Target: Spore-associated protein A from Nakamurella; the sequence shown may be one domain of it: MSVVRKSITAAVLALTVAGGMAATAAPASAGTIQKVGTVRDAGCYGSRLEVKPIMKGNVRLGQVELWYSRANGGTNCVITRNGTGSPATMAELWVDRDGNKRLTRGDGYSKDYGTYPNYAGGAYQTRTDRKCVWFYGSIKVSGVEYWNGSGAWVHCR

Starting design, a minibinder and the first reference: MKVELLKSKGNAFLIRVDGKVQAIPKRPGLSFEDVKKKIESGEIEIEKLSEDEIRVYVKIKGEDDGLYIPREFTVRSEEALEAQ

Backbone model:
């Protein structure tokens, strides 16, 4: 435990002070981890229904994937794989539970966003068999967000 | 800064910002007409970071609960050109 460890403790305090880096003045998304709804850090299981590349021009940065499992009344799950090593990464899933193709109270929403250099998700929802879903994923590189998604309600059957 | 809504294409809405085409992702609760009204009323905030980069702040309301998801993203102009 010696004197050296006490000095290291002071460095930890400096890190907490450095936690006020420009991020405190920046939008909440910078350097922040945001998990909404149901998120499984181990990712998605089942069958991969869709893979949408996240592109910068002709360069593939990664991809957003929609997975489906028959478990738990049908589980839809979104994972965004980041091939750049540059945080941040985001995965989002919406489920239209009442069938009106609008975001209303009671509809499913899951989001996993953070300083993840490798992947975000599984952002998932259970009891989604035959429900429309909408999904989106993004990768941020040098302050620029690159993305892909369904762009519509899909897989309604 | 001059902003013009051009069209809906695929999974994006195309806008023109200072002569350059940019792509805004489609999201639930954000219709083409919503984007049009927000541009006309000045409710879309756009920050130009460089000639090729913008940051767009879009406030989205849900139908029933006024669901509001403030979102920051930066779109490079080359991506928007490819989305055309």
């Amino acid at each position: 435990m010696s004197v050296v460890r006490k000095s290291i403790t002071a460095a930890v305090l400096a890190l907490t002070v450095a936690g006020g880096m420009a991020a405190t003045a920046a939008p909440a998304s910078a350097g922040t981890i945001q998990k909404v709804g149901t998120v499984r850090d181990a990712g998605c299981y089942g069958s991969r229904l869709e893979v949408k590349p996240i592109m910068k021009g002709n360069v593939r940065l990664g991809q957003v994937e929609l997975w489906y499992s028959r478990a738990n009344g049908g589980t839809n799950c979104v994972i965004t794989r980041n091939g750049t090593g540059s945080p941040a990464t985001m995965a989002e899933l919406w489920v239209d539970r009442d069938g009106n193709k609008r975001l209303t109270r009671g509809d499913g929403y899951s989001k996993d966003y953070g300083t993840y250099p490798n992947y975000a998700g599984g952002a998932y929802q259970t009891r989604t068999d035959r429900k429309c879903v909408w999904f989106y994923g993004s990768i941020k590189v040098s302050g620029v967000e690159y993305w892909n998604g369904s762009g519509a309600w899909v897989h309604c059957r | 800064m001059k902003v013009e809504l051009l069209k809906s294409k695929g999974n994006a809405f195309l806008i023109r910002v200072d002569g350059k085409v940019q792509a805004i992702p489609k999201r639930p609760g954000l219709s083409f007409e919503d984007v049009k009204k927000k541009i006309e009323s000045g409710e879309i905030e756009i920050e130009k970071l460089s000639e090729d980069e913008i940051r767009v702040y879009v406030k989205i309301k849900g139908e029933d609960d006024g669901l509001y998801i403030p979102r920051e993203f930066t779109v490079r102009s080359e991506e928007a050109l490819e989305a055309q």

All structures here were computed, and every binding outcome was estimated from the predicted interface; nothing has been measured.

## Mutant 1: P28S and E78Q

Next to the reference, the P28S/E78Q mutant was predicted to bind the target much worse. In the reference, the binder's P28 sat in a loop and packed against the target's W94, L103, W134 and W153. E78, in the second helix, had no steady contact with the target. The mutant could not be placed on the target with any confidence, so no new contacts could be read for either residue. One plausible reason is that serine, smaller and more polar than proline, suited this largely aromatic pocket poorly. The two substitutions were not separated, and the starting design stayed the reference.

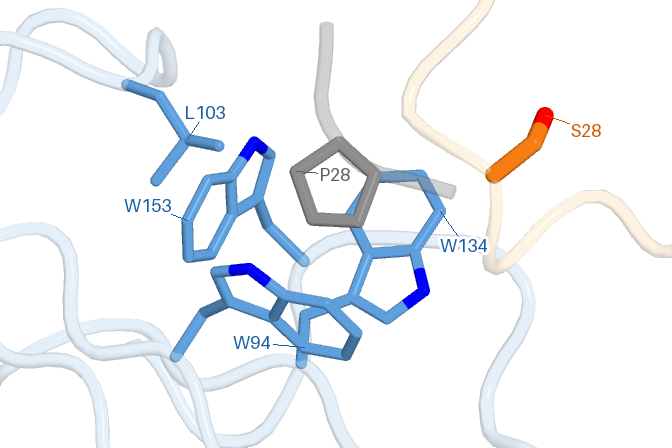
Close-up of P28S, laid onto the earlier design's pose, with the old side chain in gray, the new one in orange and the target's W94, L103, W134 and W153 in blue. Dashes in these pictures mark polar contacts in a single prediction; the text follows the consensus of the predictions, so the two can differ.

## Mutant 2: P28W, F73W and E79R

With P28W, F73W and E79R, the overall complex seemed far more loosely bound, according to the prediction. P28 again started from its contacts with the target's W94, L103, W134 and W153. The binder's F73, on strand 6, only grazed the target's E145, and E79, in the second helix, had no lasting contact. No reliable placement came out for the mutant, so the fate of these contacts is unknown. Tryptophan is much larger than proline, and it may have been too bulky for the space between those target side chains. The other two substitutions could also have contributed. The reference did not change.

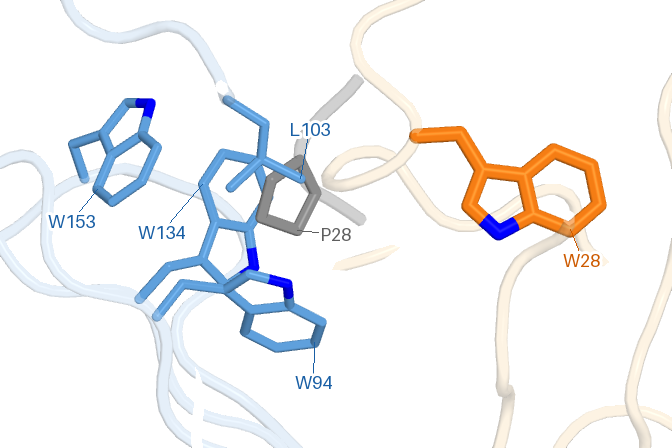
Close-up of P28W, laid onto the earlier design's pose, with the target's W94, L103, W134 and W153.

## Mutant 3: P25M, R71I and E78D

P25M, R71I and E78D on the binder: predicted binding far down vs. the reference. P25, on strand 3, had packed against the target's Y136 and W147. R71, on strand 6, and E78, in the second helix, had made no steady contact with the target. Again the predicted pose was too uncertain to show what the new side chains did. Methionine is longer and more flexible than proline, so it may have fitted less neatly against the two aromatic residues, though this remains a guess with three substitutions made together. The starting design was kept as the reference.

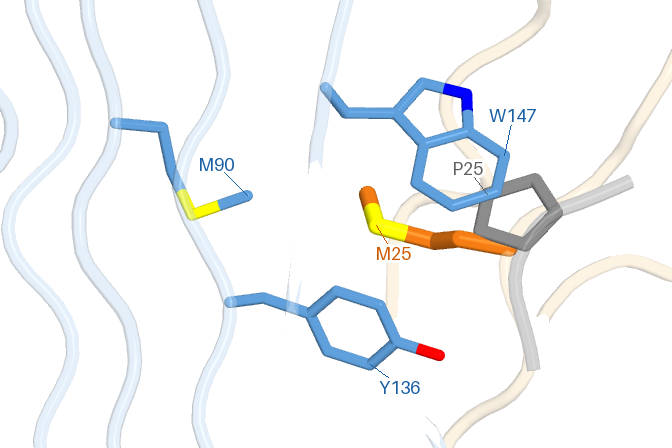
Close-up of P25M, with the target's M90, Y136 and W147.

## Mutant 4: R27D and P28Y

The R27D/P28Y form of the binder was predicted to grip the target much less tightly. R27, in the loop beside P28, had formed a salt bridge with the target's E92 and packed against W94. P28 had its usual contacts with W94, L103, W134 and W153. The mutant's pose could not be trusted, so its contacts were left unread. The likeliest chemical problem was charge: R27D put a negative side chain where a positive one had faced the negative E92. Tyrosine at position 28 was also much larger than proline, and the result cannot be divided between the two. The reference stayed as it was.

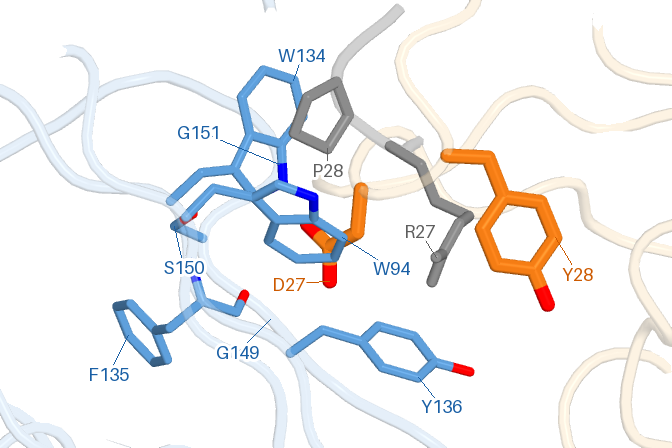
Close-up of R27D and P28Y, laid onto the earlier design's pose, with the target's W94, W134, F135, Y136, G149, S150 and G151.

## Mutant 5: R27Y, R76K and E79S

According to the prediction, R27Y, R76K and E79S together made the binder much better at holding the target. The salt bridge from R27 to the target's E92 was gone, but Y27 hydrogen-bonded to E92 and W94 and packed against E92, W94 and W134. On strand 6, R76 had packed against V144 and Y146, while K76 kept only V144. S79 made no more than slight contact with Y146.

The pose also shifted. The side chain of the binder's D64 gained a hydrogen bond to the backbone of the target's R105, L67 packed against R105, and E78 formed a salt bridge with K56. An aromatic, hydrogen-bonding side chain at position 27 probably suited its tryptophan neighbors, but the gain belongs to the set of three. This mutant became the reference.

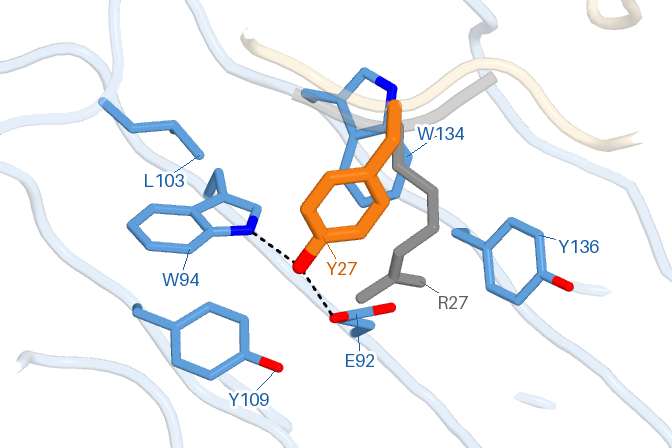
Close-up of R27Y, with the target's E92, W94, L103, Y109, W134 and Y136.

## Mutant 6: D64S, P70K and R71Q

Once D64S, P70K and R71Q were adopted together, the binder was predicted to bind the target far more loosely. D64, in a loop, had packed against the target's T104 and R105 and hydrogen-bonded through its side chain to the R105 backbone; S64 hardly reached either residue. On strand 6, K70 gained a contact with the target's P27, while R71's salt bridge with E92 became a hydrogen bond from Q71.

Elsewhere, D65 gained a salt bridge with R105 but lost its backbone hydrogen bond to that residue. L67 lost T104, and E78 lost its salt bridge with K56. The mutant had given up charges that matched R105 and E92, which may explain part of the fall. Mutant 5 remained the reference.

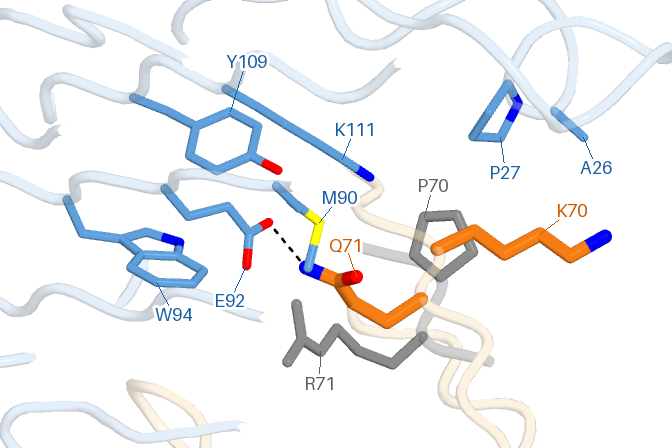
Close-up of P70K and R71Q, with the target's A26, P27, M90, E92, W94, Y109 and K111.

## Mutant 7: Y27D and E53D

Next to the reference, the Y27D/E53D mutant was predicted to bind the target much worse. Y27 had hydrogen-bonded to the target's E92 and W94 and packed against E92, W94 and W134. E53, on strand 5, had made only fleeting contact with V144. No dependable pose was predicted, so the new contacts stayed unknown. Aspartate offers no aromatic surface to the tryptophans and brings a negative charge close to E92, a likely reason for the loss. E53D kept the charge but shortened the side chain, and its share could not be isolated. The reference was unchanged.

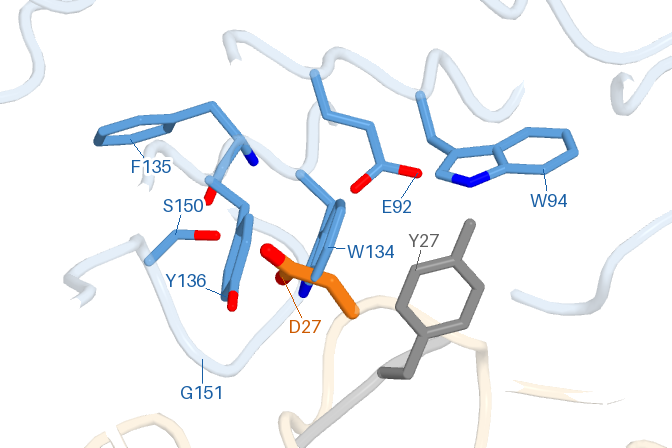
Close-up of Y27D, laid onto the earlier design's pose, with the target's E92, W94, W134, F135, Y136, S150 and G151.

## Mutant 8: Y57K and G62P

With Y57K and G62P, the overall complex seemed more tightly bound, a plain improvement in the prediction. Position 57, on strand 5, had no steady contact with the target before or after. At position 62, in a loop, glycine had only brushed the target's L103, whereas proline packed against L103 and T104.

On strand 6, the binder's I69 gained packing against Y109, and R71 gained packing against M90. There were losses too: E63 and L67 no longer packed against T104, and D65 lost its backbone hydrogen bond to R105. Proline probably helped by offering L103 a nonpolar surface that glycine lacks, although Y57K was made at the same time. This mutant became the new reference.

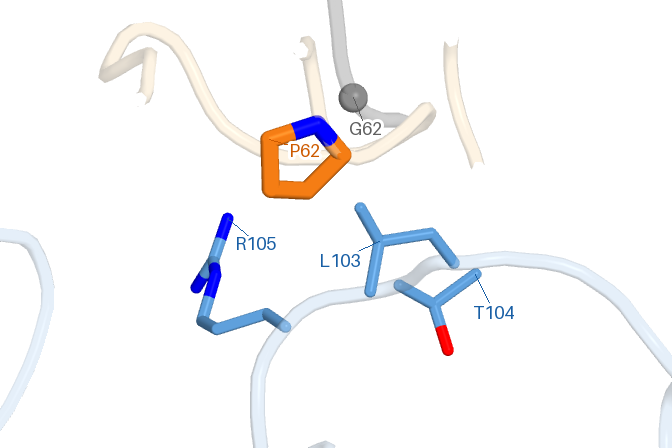
Close-up of G62P, with the target's L103, T104 and R105.

## Mutant 9: P62I and P70L

P62I and P70L on the binder: predicted binding down vs. the reference. I62 kept the contacts that P62 had made with the target's L103 and T104 and added R105. Position 70, on strand 6, touched nothing steadily in either form. Around them, E53 gained V144 and I69 gained L103, but I69 lost Y109, P28 lost L103 and R71 lost M90. Since packing at position 62 had grown, the local contacts do not explain the result; the losses elsewhere may have outweighed the gains. Mutant 8 stayed the reference.

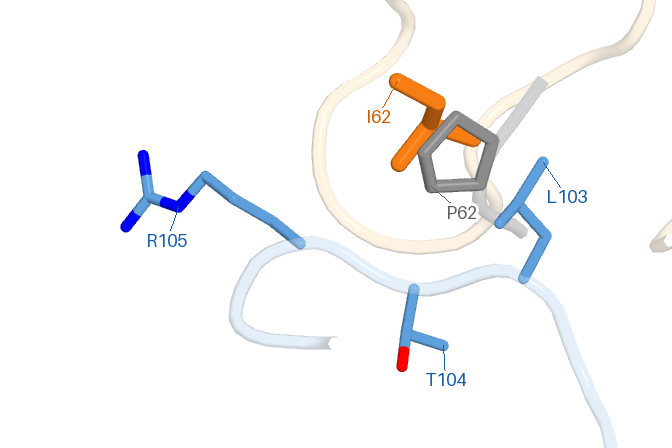
Close-up of P62I, with the target's L103, T104 and R105.

## Mutant 10: N11I, P28Q and E72D

The N11I/P28Q/E72D form of the binder was predicted to grip the target much less tightly. N11, in a loop, had packed against the target's W147 and hydrogen-bonded to N148, with a further side-chain hydrogen bond to the backbone of G149. P28 had packed against W94, L103, W134 and W153, and E72, on strand 6, had lightly touched E145. The mutant had no credible pose from which to read replacements. Isoleucine's side chain cannot hydrogen-bond, so N11I probably sacrificed the polar contacts. P28Q also placed a polar side chain in the mostly aromatic pocket, and the blame cannot be assigned. The reference was retained.

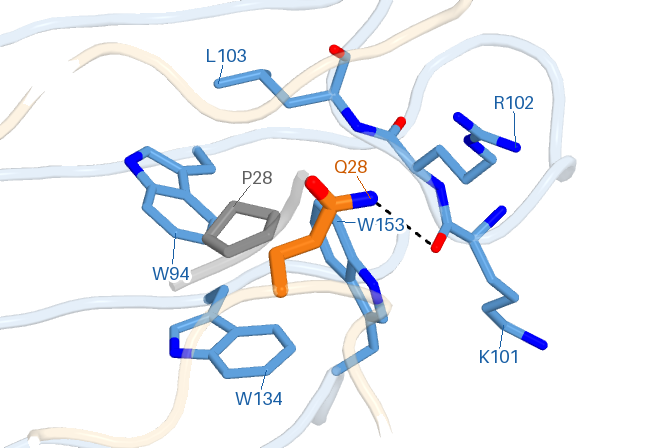
Close-up of P28Q, with the target's W94, K101, R102, L103, W134 and W153.

## Mutant 11: F73N and E78D

According to the prediction, F73N and E78D made the binder much worse at holding the target. F73, on strand 6, had packed against the target's E145; N73 only skimmed E145 and Y136. E78, in the second helix, had packed against K56 and formed a salt bridge with it, and D78 made no steady contact. The pose shifted as well. T74 gained V144, but D64 lost its side-chain hydrogen bond to the R105 backbone and R71 lost M90. Aspartate carries the same charge as glutamate on a shorter side chain, so it may not have reached K56. Mutant 8 was kept as the reference.

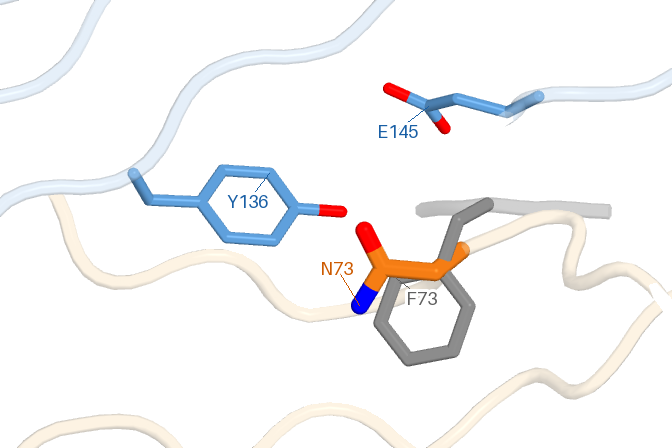
Close-up of F73N, with the target's Y136 and E145.

## Mutant 12: P28A and T74I

Once P28A and T74I were adopted, the binder was predicted to bind the target far more loosely. A28 still packed against the target's W94 but lost L103, W134 and W153. On strand 6, T74 had paired with E145 through a backbone-to-backbone hydrogen bond, and I74 preserved it. Elsewhere, N11 lost its side-chain hydrogen bond to the G149 backbone, D64 lost T104 and R71 lost M90. Alanine is nonpolar like proline but smaller, and probably could not fill the same space. T74I may still have played a part. The reference did not move.

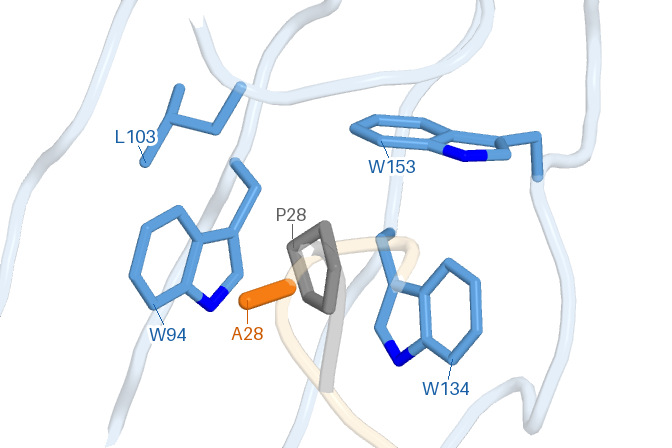
Close-up of P28A, with the target's W94, L103, W134 and W153.

## Mutant 13: E63D and F73L

Next to the reference, the E63D/F73L mutant was predicted to bind the target much worse. E63, in a loop, had packed against the target's R102, formed a salt bridge with it, and shared a backbone-to-backbone hydrogen bond with L103. D63 had no steady contact. L73 still packed against E145, as F73 had.

The pose shifted, and Y27 lost W94 while D64 lost both T104 and its side-chain hydrogen bond to the R105 backbone. Aspartate's shorter reach may account for the missing contact with R102, but whether that loss drove the drop is unclear amid the wider changes. Mutant 8 remained the reference.

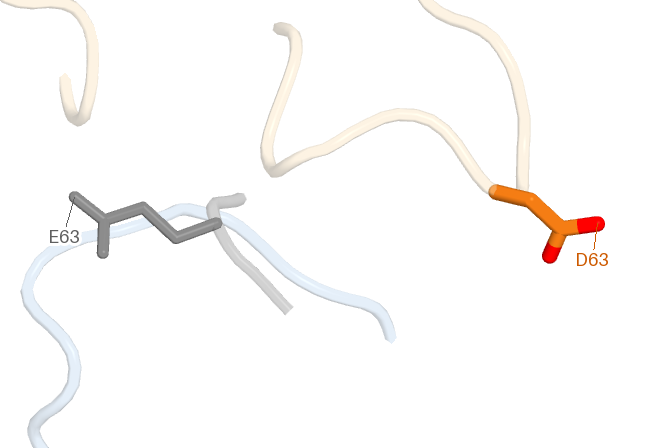
Close-up of E63D, with the old binder laid onto the new pose; no target residue is close enough to be drawn.

## Mutant 14: A23Q and K26D

With A23Q and K26D, the overall complex seemed far more loosely bound in the prediction. A23, on strand 3, had only skirted the target's W147, while Q23 packed against it. K26, in a loop, had lightly touched W134 and G151; D26 packed against W134. V75 also gained W147.

These local gains do not explain the result. The pose had shifted, and N11 lost its side-chain hydrogen bond to the G149 backbone, Y27 lost W94 and P62 lost T104. Glutamine is much larger than alanine and may have disturbed the fit, but K26D also reversed a charge. The reference stayed in place.

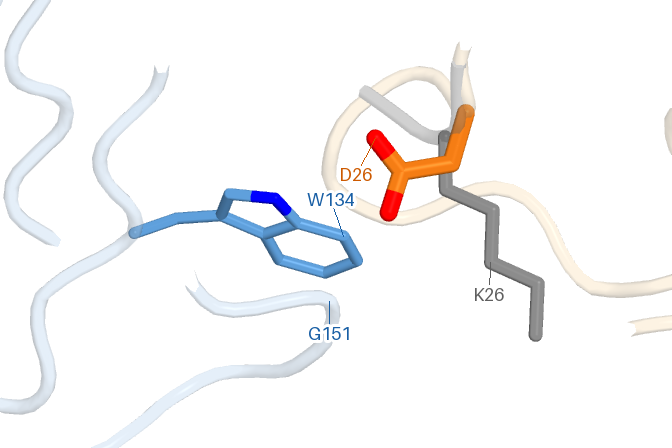
Close-up of K26D, with the target's W134 and G151.

## Mutant 15: Y27F, P62E and E63P

Y27F, P62E and E63P on the binder: predicted binding down vs. the reference. Y27 had packed against the target's W94, whereas F27 made only faint contact with W134. P62 had packed against L103 and T104, and E62 held neither. E63 had held R102 by packing and a salt bridge, and L103 by a backbone-to-backbone hydrogen bond; P63 kept none of these. K26 gained W134, while R71 lost M90. A charged glutamate was probably a poorer neighbor for nonpolar L103 than proline had been, but three substitutions share this result. Mutant 8 was still the reference.

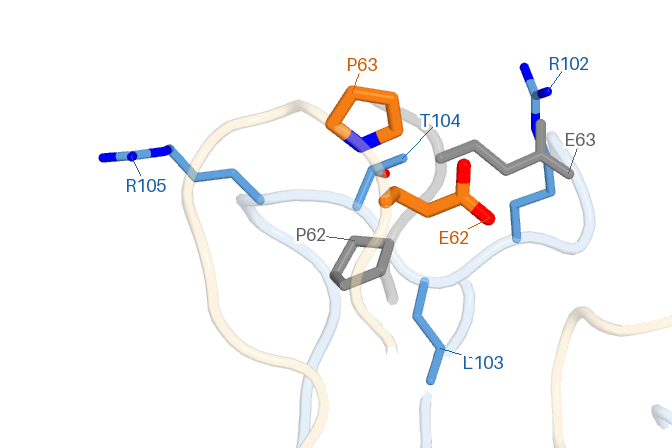
Close-up of P62E and E63P, with the target's R102, L103, T104 and R105.

## Mutant 16: E63M and Y68F

The E63M/Y68F form of the binder was predicted to grip the target about as tightly as the reference. M63 lost the salt bridge with the target's R102 and the backbone pairing with L103, and made only marginal contact with L103 and T104. Position 68, in a loop, had no steady contact in either form. Y27 also lost W94, P62 lost T104, and D64 lost its side-chain hydrogen bond to the R105 backbone. The contacts alone would have suggested a decline, so they do not explain the level result; perhaps the exchange of a charged side chain for a nonpolar one near L103 offset some of the loss. The mutant was not adopted.

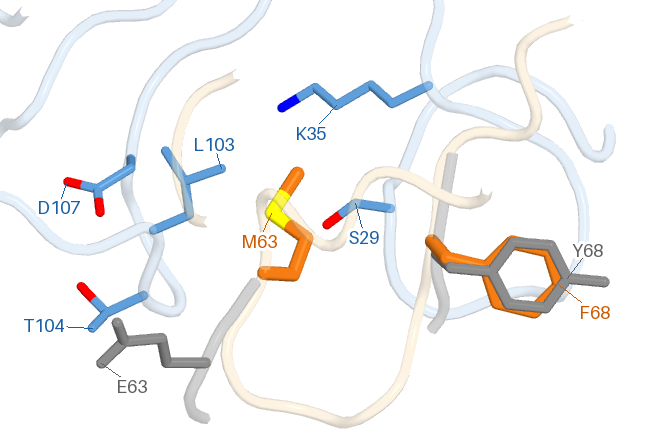
Close-up of E63M and Y68F, with the old binder laid onto the new pose and the target's S29, K35, L103, T104 and D107.

## The best design

The best design overall was mutant 8, which carried R27Y, Y57K, G62P, R76K and E79S. It was predicted to bind much better than the starting design.

Final design: MKVELLKSKGNAFLIRVDGKVQAIPKYPGLSFEDVKKKIESGEIEIEKLSEDEIRVKVKIKPEDDGLYIPREFTVKSESALEAQ

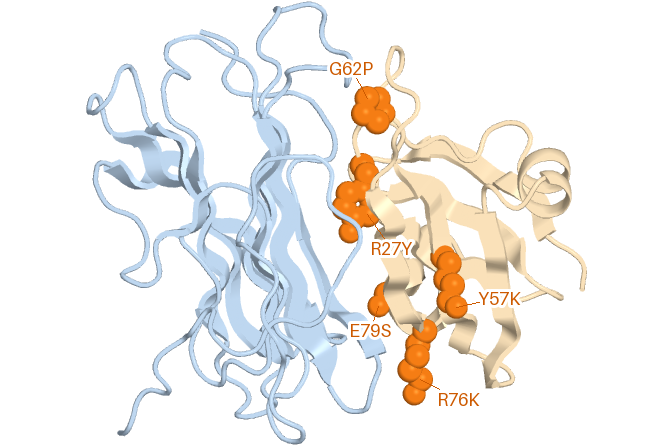
The whole final complex, with the target in pale blue, the binder in pale orange and the side chains that differ from the start as orange spheres.

## What this target wants from a binder

The predictions favor a compact, nonpolar proline at position 28, set among the target's W94, L103, W134 and W153. Serine, glutamine, alanine, tryptophan and tyrosine all appeared in much weaker mutants, though never alone. Beside it, position 27 favors tyrosine near W94. Aspartate there fell far behind twice, and a negative charge near E92 is best avoided.

At the W147 end, N11 supplies hydrogen bonds to N148 and G149, and P25 packs against Y136 and W147. Each was replaced only once, in company, so the case for keeping them is suggestive.

Near L103 and T104, proline at position 62 is favored over glycine, isoleucine and glutamate, again with other substitutions present. D64 suits R105, and R71 suits E92 and M90. E78 suits K56, where the shorter aspartate lost contact. F73 is worth keeping against E145, since tryptophan, asparagine and leucine all came with large losses.

E63 is more negotiable. Its salt bridge with R102 looks attractive, yet methionine, paired with Y68F, left predicted binding level. A visible contact is therefore not proof of a large contribution, and most of these lessons would need single substitutions to confirm.